The target is an excisionase family DNA binding domain-containing protein from Micrococcaceae.

Target sequence: MTVAMSQEVQGILSKATVTVEELAKVLVIGRRQAYEAVNRGDIPSIRLGHRILISTRVVNQILDAGTVPNQAA

Starting nanobody, numbered sequentially along its chain: EVQLVESGGGLVQPGRSLTLSCAASGFAADKHATGWYRQAPGKQRELVAAILGHMLFYADSVKGRFTISRDNAKNSIYLQMNSLRPEDTALYYCAAIYRRDGIRGWYWGQGTQVTVSS

The predicted pose of the binder on its target:
């Protein structure tokens, strides 16, 4: 059975970057789990001051291929 | 056609173990984000465990008790549930994210019932 992603999730994915909270919503995981993955470096991120941003390109790769881009690229 | 078929649910006493299986067909499970989710009556569906690439995610309520795994040769995803508690009672769904022709969504199985009761 297929269920299309919500309008909220589609709106999040239309942006160039997402917050860690938005990442958790899109991946349907817990907020704590998302922060842990980002903090460990398992999900590449950009830190701008106190903000953590994840490229939507990274998020789309996780969604489409079940993989995380290599950080060294 | 993409299908996800769960099995292994049942009625068990607290403290016992169960293994859930999810047979995937129509796609390669190792090339998609996959996971187990559960929904108890009157509650929202929640994450239990997920595999995203090489990353494993667990809900805090199941850490140390449940283990997600994948057998790529059998195209199957498993959930080992140990030290089961009454609050683990729920309908357990296998899920995968898909994308075709620019449309994204979730493939969901029909669910397998797990009931933990003395």
């Amino acid at each position: 059975m297929t269920v299309a992603m919500s309008q909220e999730v589609q709106g999040i994915l239309s942006k160039a970057t997402v917050t860690v909270e938005e990442l958790a919503k899109v991946l349907v995981i817990g907020r704590r789990q998302a922060y842990e993955a980002v903090n460990r470096g398992d999900i590449p991120s950009i830190r701008l001051g106190h903000r953590i941003l994840i490229s939507t390109r990274v998020v789309n790769q996780i969604l489409d291929a079940g993989t995380v881009p290599n950080q060294a690229a | 056609e993409v299908q996800l078929v769960e099995s292994g649910g049942g009625l068990v006493q607290p403290g016992r173990s169960l293994t859930l299986s999810c047979a995937a067909s129509g796609f390669a499970a190792d090339k998609h984000a996959t996971g187990w989710y559960r929904q108890a009556p009157g509650k929202q569906r929640e994450l239990v465990a997920a595999i995203l690439g090489h990353m494993l995610f667990y809900a805090d309520s199941v850490k140390g008790r449940f283990t997600i795994s994948r057998d790529n040769a059998k195209n199957s995803i498993y959930l080992q549930m140990n030290s089961l508690r009454p609050e683990d009672t729920a309908l357990y769904y296998c899920a995968a994210i898909y994308r075709r022709d620019g449309i994204r969504g979730w493939y969901w199985g029909q669910g397998t019932q797990v009931t933990v009761s003395s």

Every structure and outcome here comes from a computed prediction of the interface, and none has been measured.

## Trp106 to Glu

Would you expect Trp106 to Glu, in the binder's CDR3 loop, to destabilise the complex? No, the complex is predicted to be more stable, and this variant becomes the incumbent.

Glu keeps the contact with target Val28 but gives up a backbone hydrogen bond to target Val3. Among other shifts, binder Lys31 gains a backbone bond to target Gly66, and binder Ile97 trades target Leu63 for Val28. The benefit may come from this wider resettling.

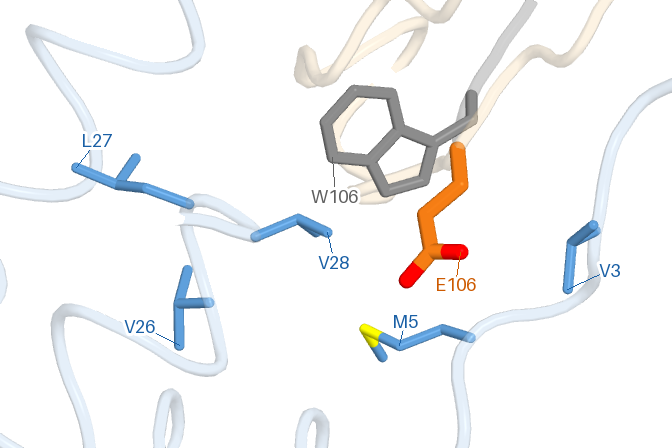
Trp106 to Glu, with the old side chain gray, the new one orange, and target residues including Val3 and Val28 blue. Only one of the repeated predictions is pictured each time, with dashes for its possible hydrogen bonds; the text goes by what most predictions agree on, which may be fewer bonds.

## Arg99 to Phe

Does Arg99 to Phe, in CDR3, make the binder less effective? Yes, it is predicted to be far less effective.

Arg99 forms a salt bridge with target Asp64 and hydrogen bonds with target Asn60 and the Leu63 backbone. Phe lies against target Leu13, Asn60 and Leu63 but loses all those polar links. Extra hydrophobic contact appears to be a poor substitute.

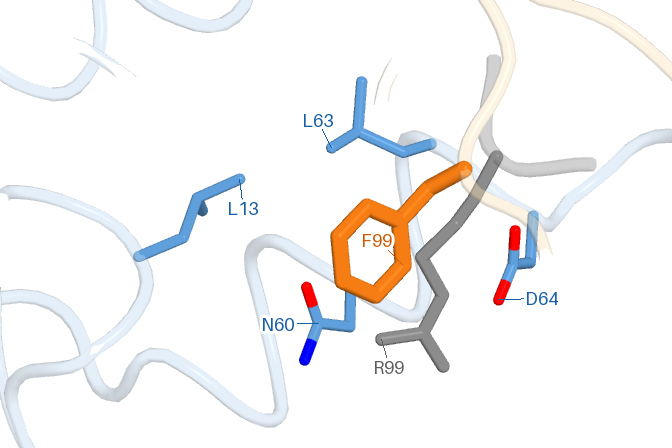
Arg99 to Phe beside target Leu13, Asn60, Leu63 and Asp64.

## Arg99 to Met

If Arg99 to Met were the only difference from the incumbent, would binding stay the same? No, it is expected to decrease.

Met is long and flexible like Arg, and still reaches target Leu63 and Asp64. The salt bridge and hydrogen bonds disappear, however, which suggests that the charged tip matters as well as the length.

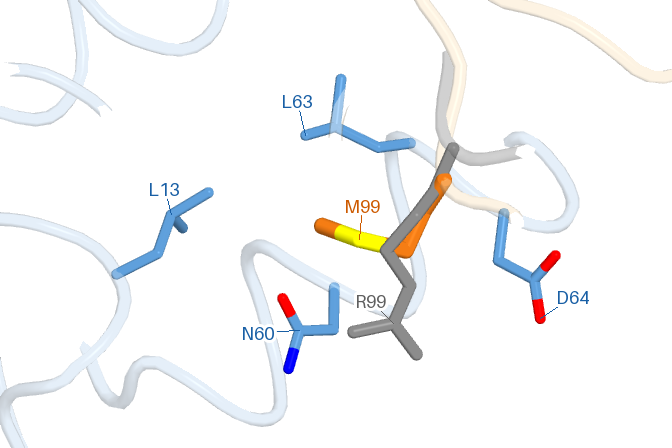
Arg99 to Met with target Asn60, Leu63 and Asp64.

## Arg104 to Ile

With Arg104 to Ile in CDR3, does the binder become less sticky toward the target? Yes, it is modelled as less sticky.

Arg104 stretches across target Val9, Leu13, Val26 and Leu63, and hydrogen bonds to the backbone of target Lys25 and Val26. Ile touches only target Met5 and Leu63. It is probably too short to span the patch, and its side chain cannot donate a hydrogen bond.

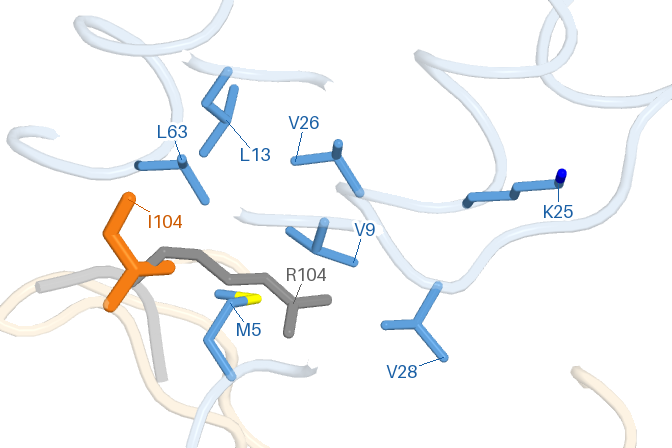
Arg104 to Ile among target Met5, Val9, Leu13, Val26 and Leu63.

## Met55 to Gly

If we swap in Met55 to Gly, in CDR2, does the binder hold on any differently? Yes, its predicted hold weakens.

Met55 rests against target Asp42 and Ile43, whereas Gly only grazes target Arg40 and Asp42. Nearby, binder Phe57 exchanges contact with target Ile29 for Glu36. Removing the side chain likely leaves this part of the interface underfilled.

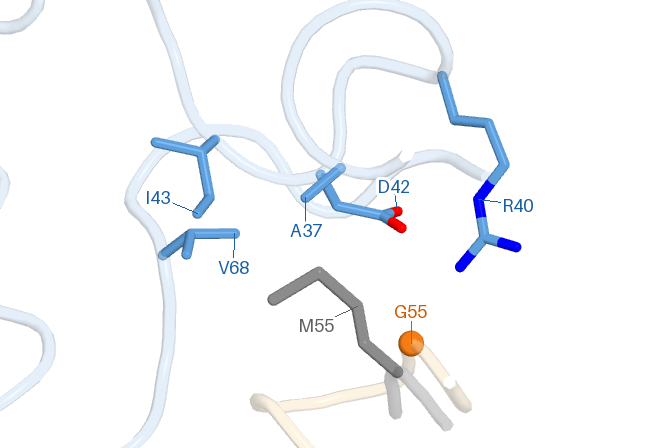
Met55 to Gly near target Arg40, Asp42 and Ile43.

## Tyr107 to Phe

Does the binder's grip change with Tyr107 to Phe, in CDR3? Yes, the computed grip is weaker.

Tyr107 has no consistent partner in the incumbent, while Phe reaches target Met1 and Val3. Yet binder Arg99 and Arg104 lose hydrogen bonds to the backbone of target Leu63 and Lys25, respectively. Those losses along the loop may outweigh the local gain.

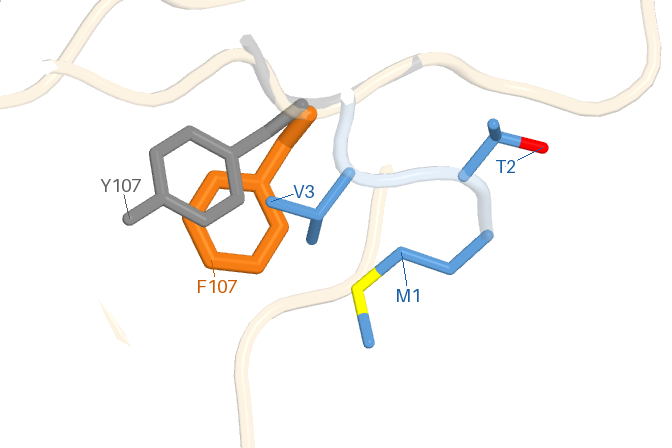
Tyr107 to Phe beside target Met1, Thr2 and Val3.

## Ile97 to Tyr

Would you expect Ile97 to Tyr, in CDR3, to destabilise the complex? Yes, the predicted destabilisation is large.

Ile97 fits against target Leu27 and Val28, a natural match of aliphatic side chains. With Tyr, the binder cannot be placed reliably, so there are no new contacts to interpret. The larger ring and its hydroxyl may not fit this hydrophobic spot.

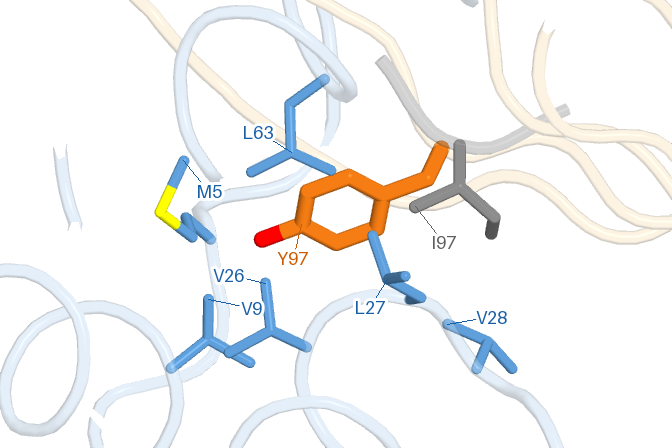
Ile97 to Tyr with target Val26, Leu27, Val28 and Leu63.

## His32 to Tyr

Does His32 to Tyr, in CDR1, render the binder less effective? Yes, predicted binding is poorer.

His32 only brushes target Leu63, Asp64 and Gly66, and Tyr finds no lasting contact. Binder Lys31 and Arg99 lose their backbone bonds to the target, and binder Glu106 leaves target Val28. The cost seems indirect, perhaps because the larger ring shifts the neighbouring loops.

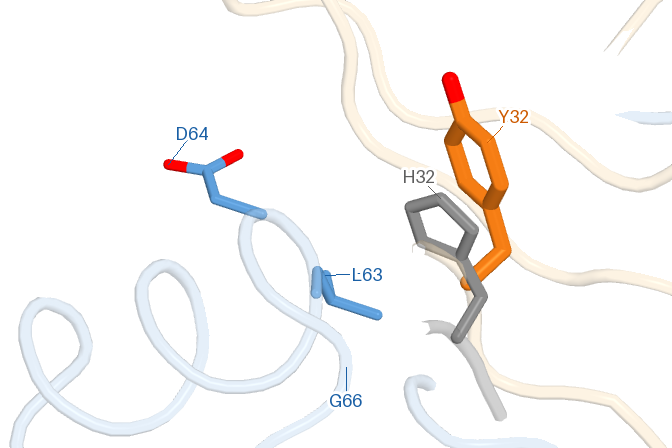
His32 to Tyr near target Leu63, Asp64 and Gly66.

## Ala59 to Asp

If only Ala59 to Asp, in CDR2, set a variant apart from the incumbent, would binding be unchanged? No, it is computed to fall.

Both residues merely skim target Gln33. Over in CDR3, binder Arg99 and Arg104 each lose a hydrogen bond to the target backbone, and binder Glu106 loses target Val28. The local contacts do not explain these changes.

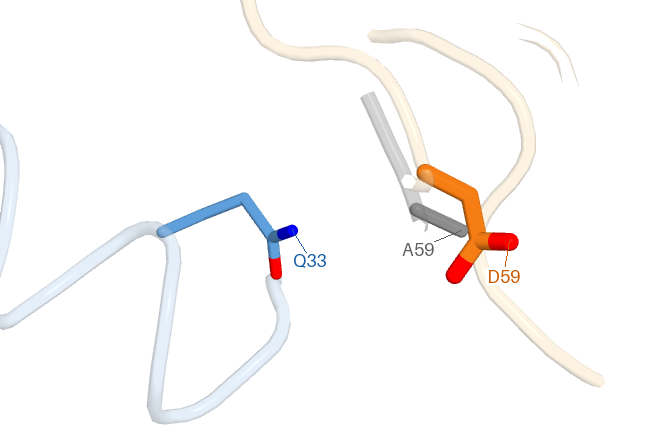
Ala59 to Asp beside target Gln33.

## Phe57 to Tyr

Is the binder less sticky with Phe57 to Tyr, in CDR2? Yes, it is predicted to be much less sticky.

Phe57 nestles against target Ile29, Gln33 and Ala37. Tyr adds just a hydroxyl, yet no trustworthy arrangement of the complex emerges. The site may lack either room or a hydrogen bonding partner for that group.

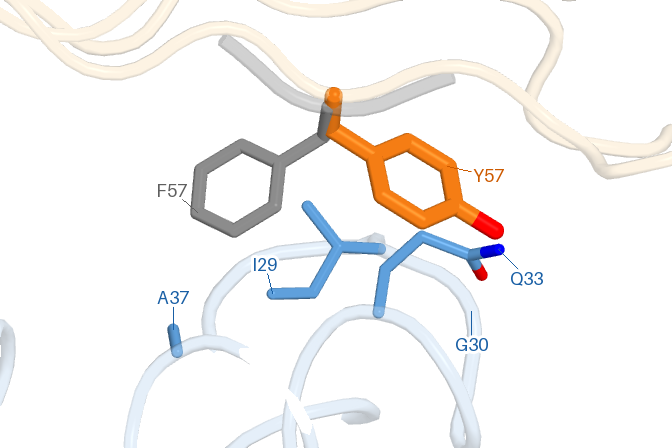
Phe57 to Tyr, overlaid on the incumbent's pose, with target Ile29, Gly30, Gln33 and Ala37.

## Lys31 to Thr

Suppose someone claims that Lys31 to Thr, in CDR1, improves on the incumbent. Should you agree? No, the variant is predicted to bind worse.

The backbone of Lys31 bonds to that of target Gly66, while Thr makes only glancing contact with target Asp64, Ala65 and Gly66. Binder Arg104 also loses its bond to target Lys25, though it gains contact with target Met5. Thr branches close to the main chain and may disfavour the geometry needed to reach Gly66.

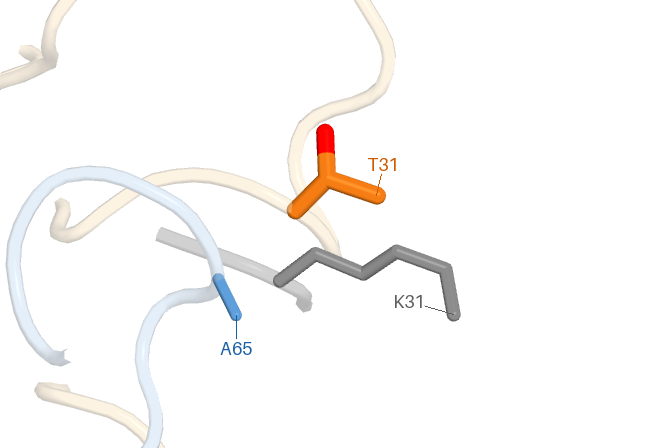
Lys31 to Thr next to target Ala65.

## Arg104 to Asp

If we swap in Arg104 to Asp, does the binder hold the target any differently? Yes, its modelled hold is far weaker.

No dependable binding position is found. Asp is short and negatively charged, so it probably can neither cover the hydrophobic patch that Arg crosses nor bond to the backbone carbonyls of target Lys25 and Val26.

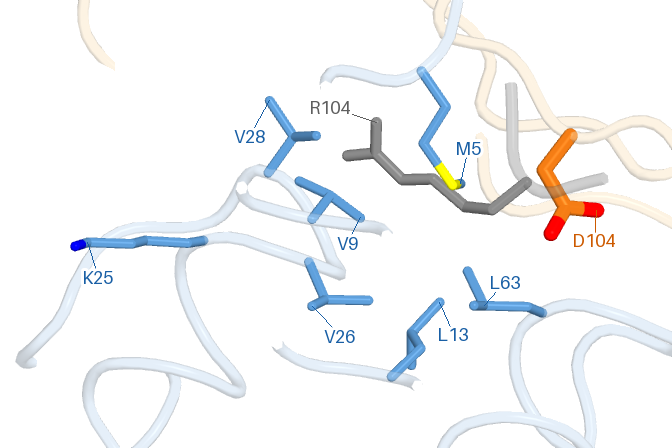
Arg104 to Asp among target Val9, Leu13, Lys25 and Val26.

## Arg99 to Tyr

Would you expect Arg99 to Tyr to make the complex less stable? Yes, its predicted stability drops.

Tyr touches target Asp64 but cannot form a salt bridge, and Arg's contacts with target Asn60 and Leu63 are gone. As with Phe and Met, the missing positive charge is a plausible cause.

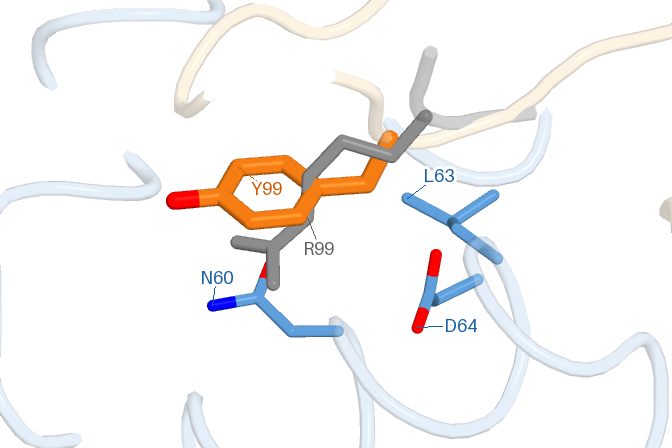
Arg99 to Tyr beside target Asn60, Leu63 and Asp64.

## Arg104 to Met

Does Arg104 to Met leave the binder less effective? Yes, it is computed to be much less effective.

Met might seem suited to target Val9, Leu13 and Val26, but the modelled complex is too uncertain to show contacts. Its side chain cannot replace Arg's hydrogen bonds to the target backbone, which suggests that hydrophobic character alone is insufficient here.

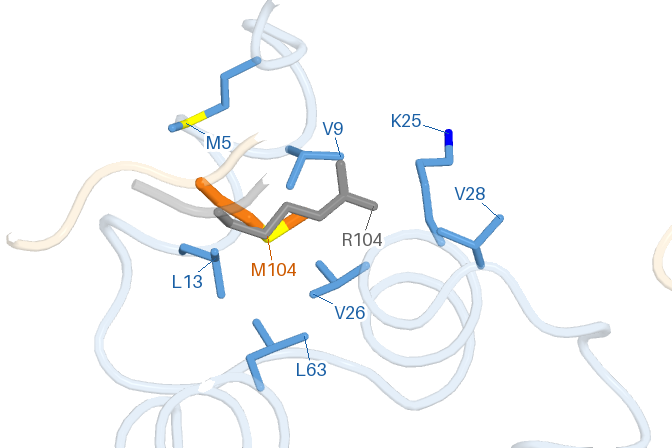
Arg104 to Met with target Val9, Leu13, Val26 and Leu63.

## Ile97 to Gln

With Ile97 to Gln as the sole mutation to the incumbent, would binding remain the same? No, it is predicted to fall sharply.

As with Tyr, the binder has no reliable placement. Gln brings a polar amide to where Ile meets target Leu27 and Val28. Together, the two variants suggest a need for a compact, nonpolar side chain.

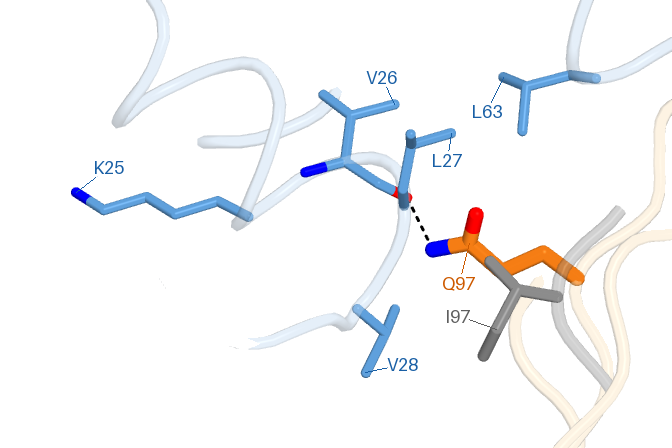
Ile97 to Gln near target Val26, Leu27 and Val28.

## Arg104 to Tyr

With Arg104 to Tyr, does the binder become less sticky? No, it is predicted to be stickier, and this variant becomes the incumbent, retaining Glu106.

Tyr preserves the contacts with target Val9, Leu13, Val26 and Leu63, along with the hydrogen bond to the Val26 backbone. The bond to target Lys25 goes, as do binder Arg99's hydrogen bonds and the salt bridge from binder Lys63 to target Glu36. A rigid ring may suit this hydrophobic patch well enough to offset those losses, while its hydroxyl supplies the donor that Ile, Asp and Met lack.

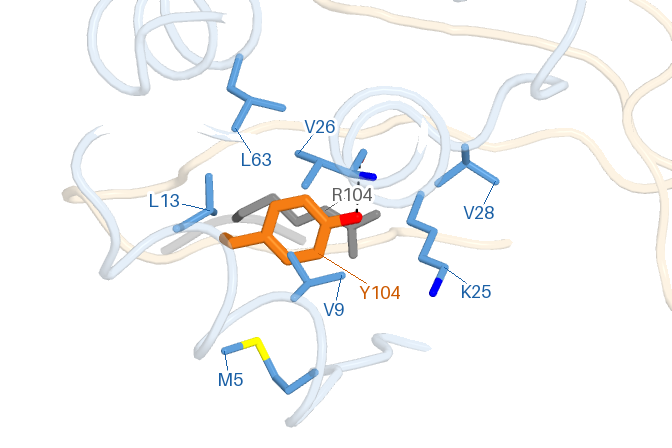
Arg104 to Tyr among target Val9, Leu13, Lys25, Val26 and Leu63.

## Tyr98 to Met

Suppose someone claims that Tyr98 to Met, in CDR3, improves on the incumbent. Should you agree? Yes, it is predicted to bind better, and Met98 joins Glu106 and Tyr104 in the incumbent.

Either residue only grazes target Leu63. The gains appear elsewhere, as binder His32 settles against target Asp64 and binder Glu106 against target Ala4. Met may help indirectly by letting the loops sit closer.

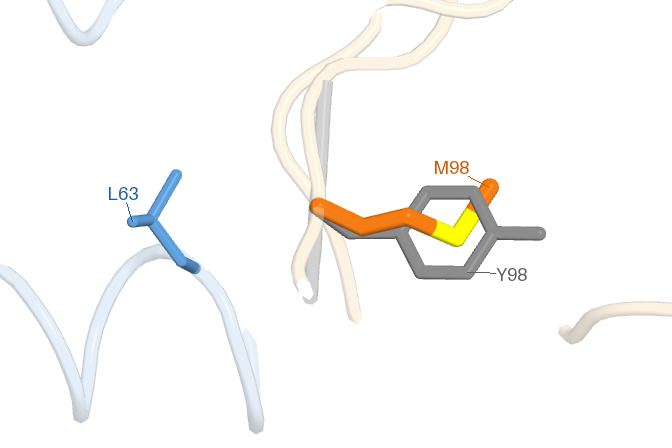
Tyr98 to Met beside target Leu63.

## Gly53 to Ser

If we swap in Gly53 to Ser, in CDR2, does the binder hold on any differently? Not really: predicted binding is about the same, and the incumbent keeps Gly.

Gly lightly touches target Gly66, and Ser brushes both that residue and target Thr67. There seems to be room for a small side chain, with little to gain from it.

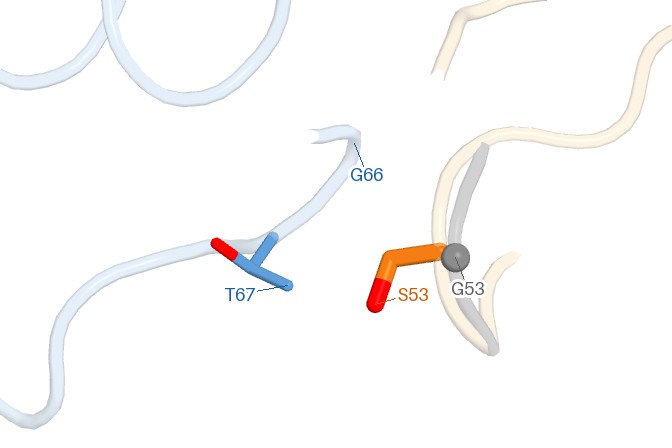
Gly53 to Ser near target Gly66 and Thr67.

## The resulting design

The best variant carries Trp106 to Glu, Arg104 to Tyr and Tyr98 to Met. It is predicted to bind far better than the starting nanobody, and its interface is modelled with confidence.

Final sequence: EVQLVESGGGLVQPGRSLTLSCAASGFAADKHATGWYRQAPGKQRELVAAILGHMLFYADSVKGRFTISRDNAKNSIYLQMNSLRPEDTALYYCAAIMRRDGIYGEYWGQGTQVTVSS

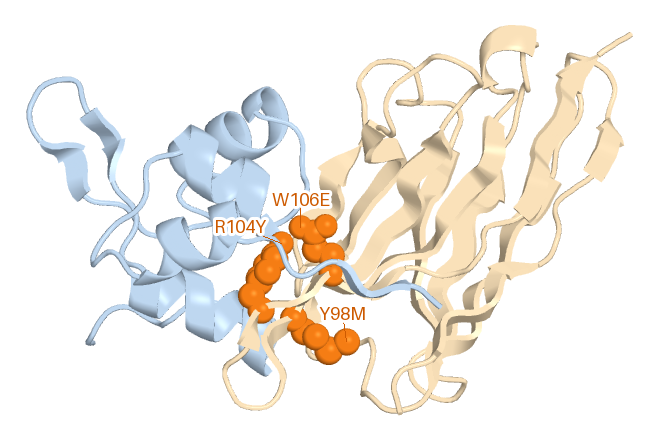
The whole final complex, with the target pale blue, the binder pale orange and the side chains that differ from the start as orange spheres.

## What this target wants

The predictions favor closely fitted hydrophobic contacts anchored by polar links. In CDR3, binder position 104 does best with Tyr, which covers target Val9, Leu13, Val26 and Leu63 while bonding to the Val26 backbone. Position 97 favors compact, nonpolar Ile against target Leu27 and Val28, and position 99 favors positively charged Arg opposite target Asp64. Glu106 and Met98 are preferred to the aromatic residues they replace, possibly through their effects on loop placement.

In CDR2, the predictions favor Phe57 against target Ile29, Gln33 and Ala37, and Met55 reaching target Asp42 and Ile43. The final model also includes framework contacts, from binder Tyr37 to target Val28, binder Asp60 to target Arg32 and binder Trp108 to target Thr2, though no variant tests these positions.

The largest predicted penalties argue against Tyr or Gln at binder position 97, Tyr at 57, Phe at 99, and Asp or Met at 104. The predictions also favor keeping binder Lys31, His32, Ala59 and Tyr107, because replacing even a lightly engaged side chain can cost hydrogen bonds elsewhere in the interface.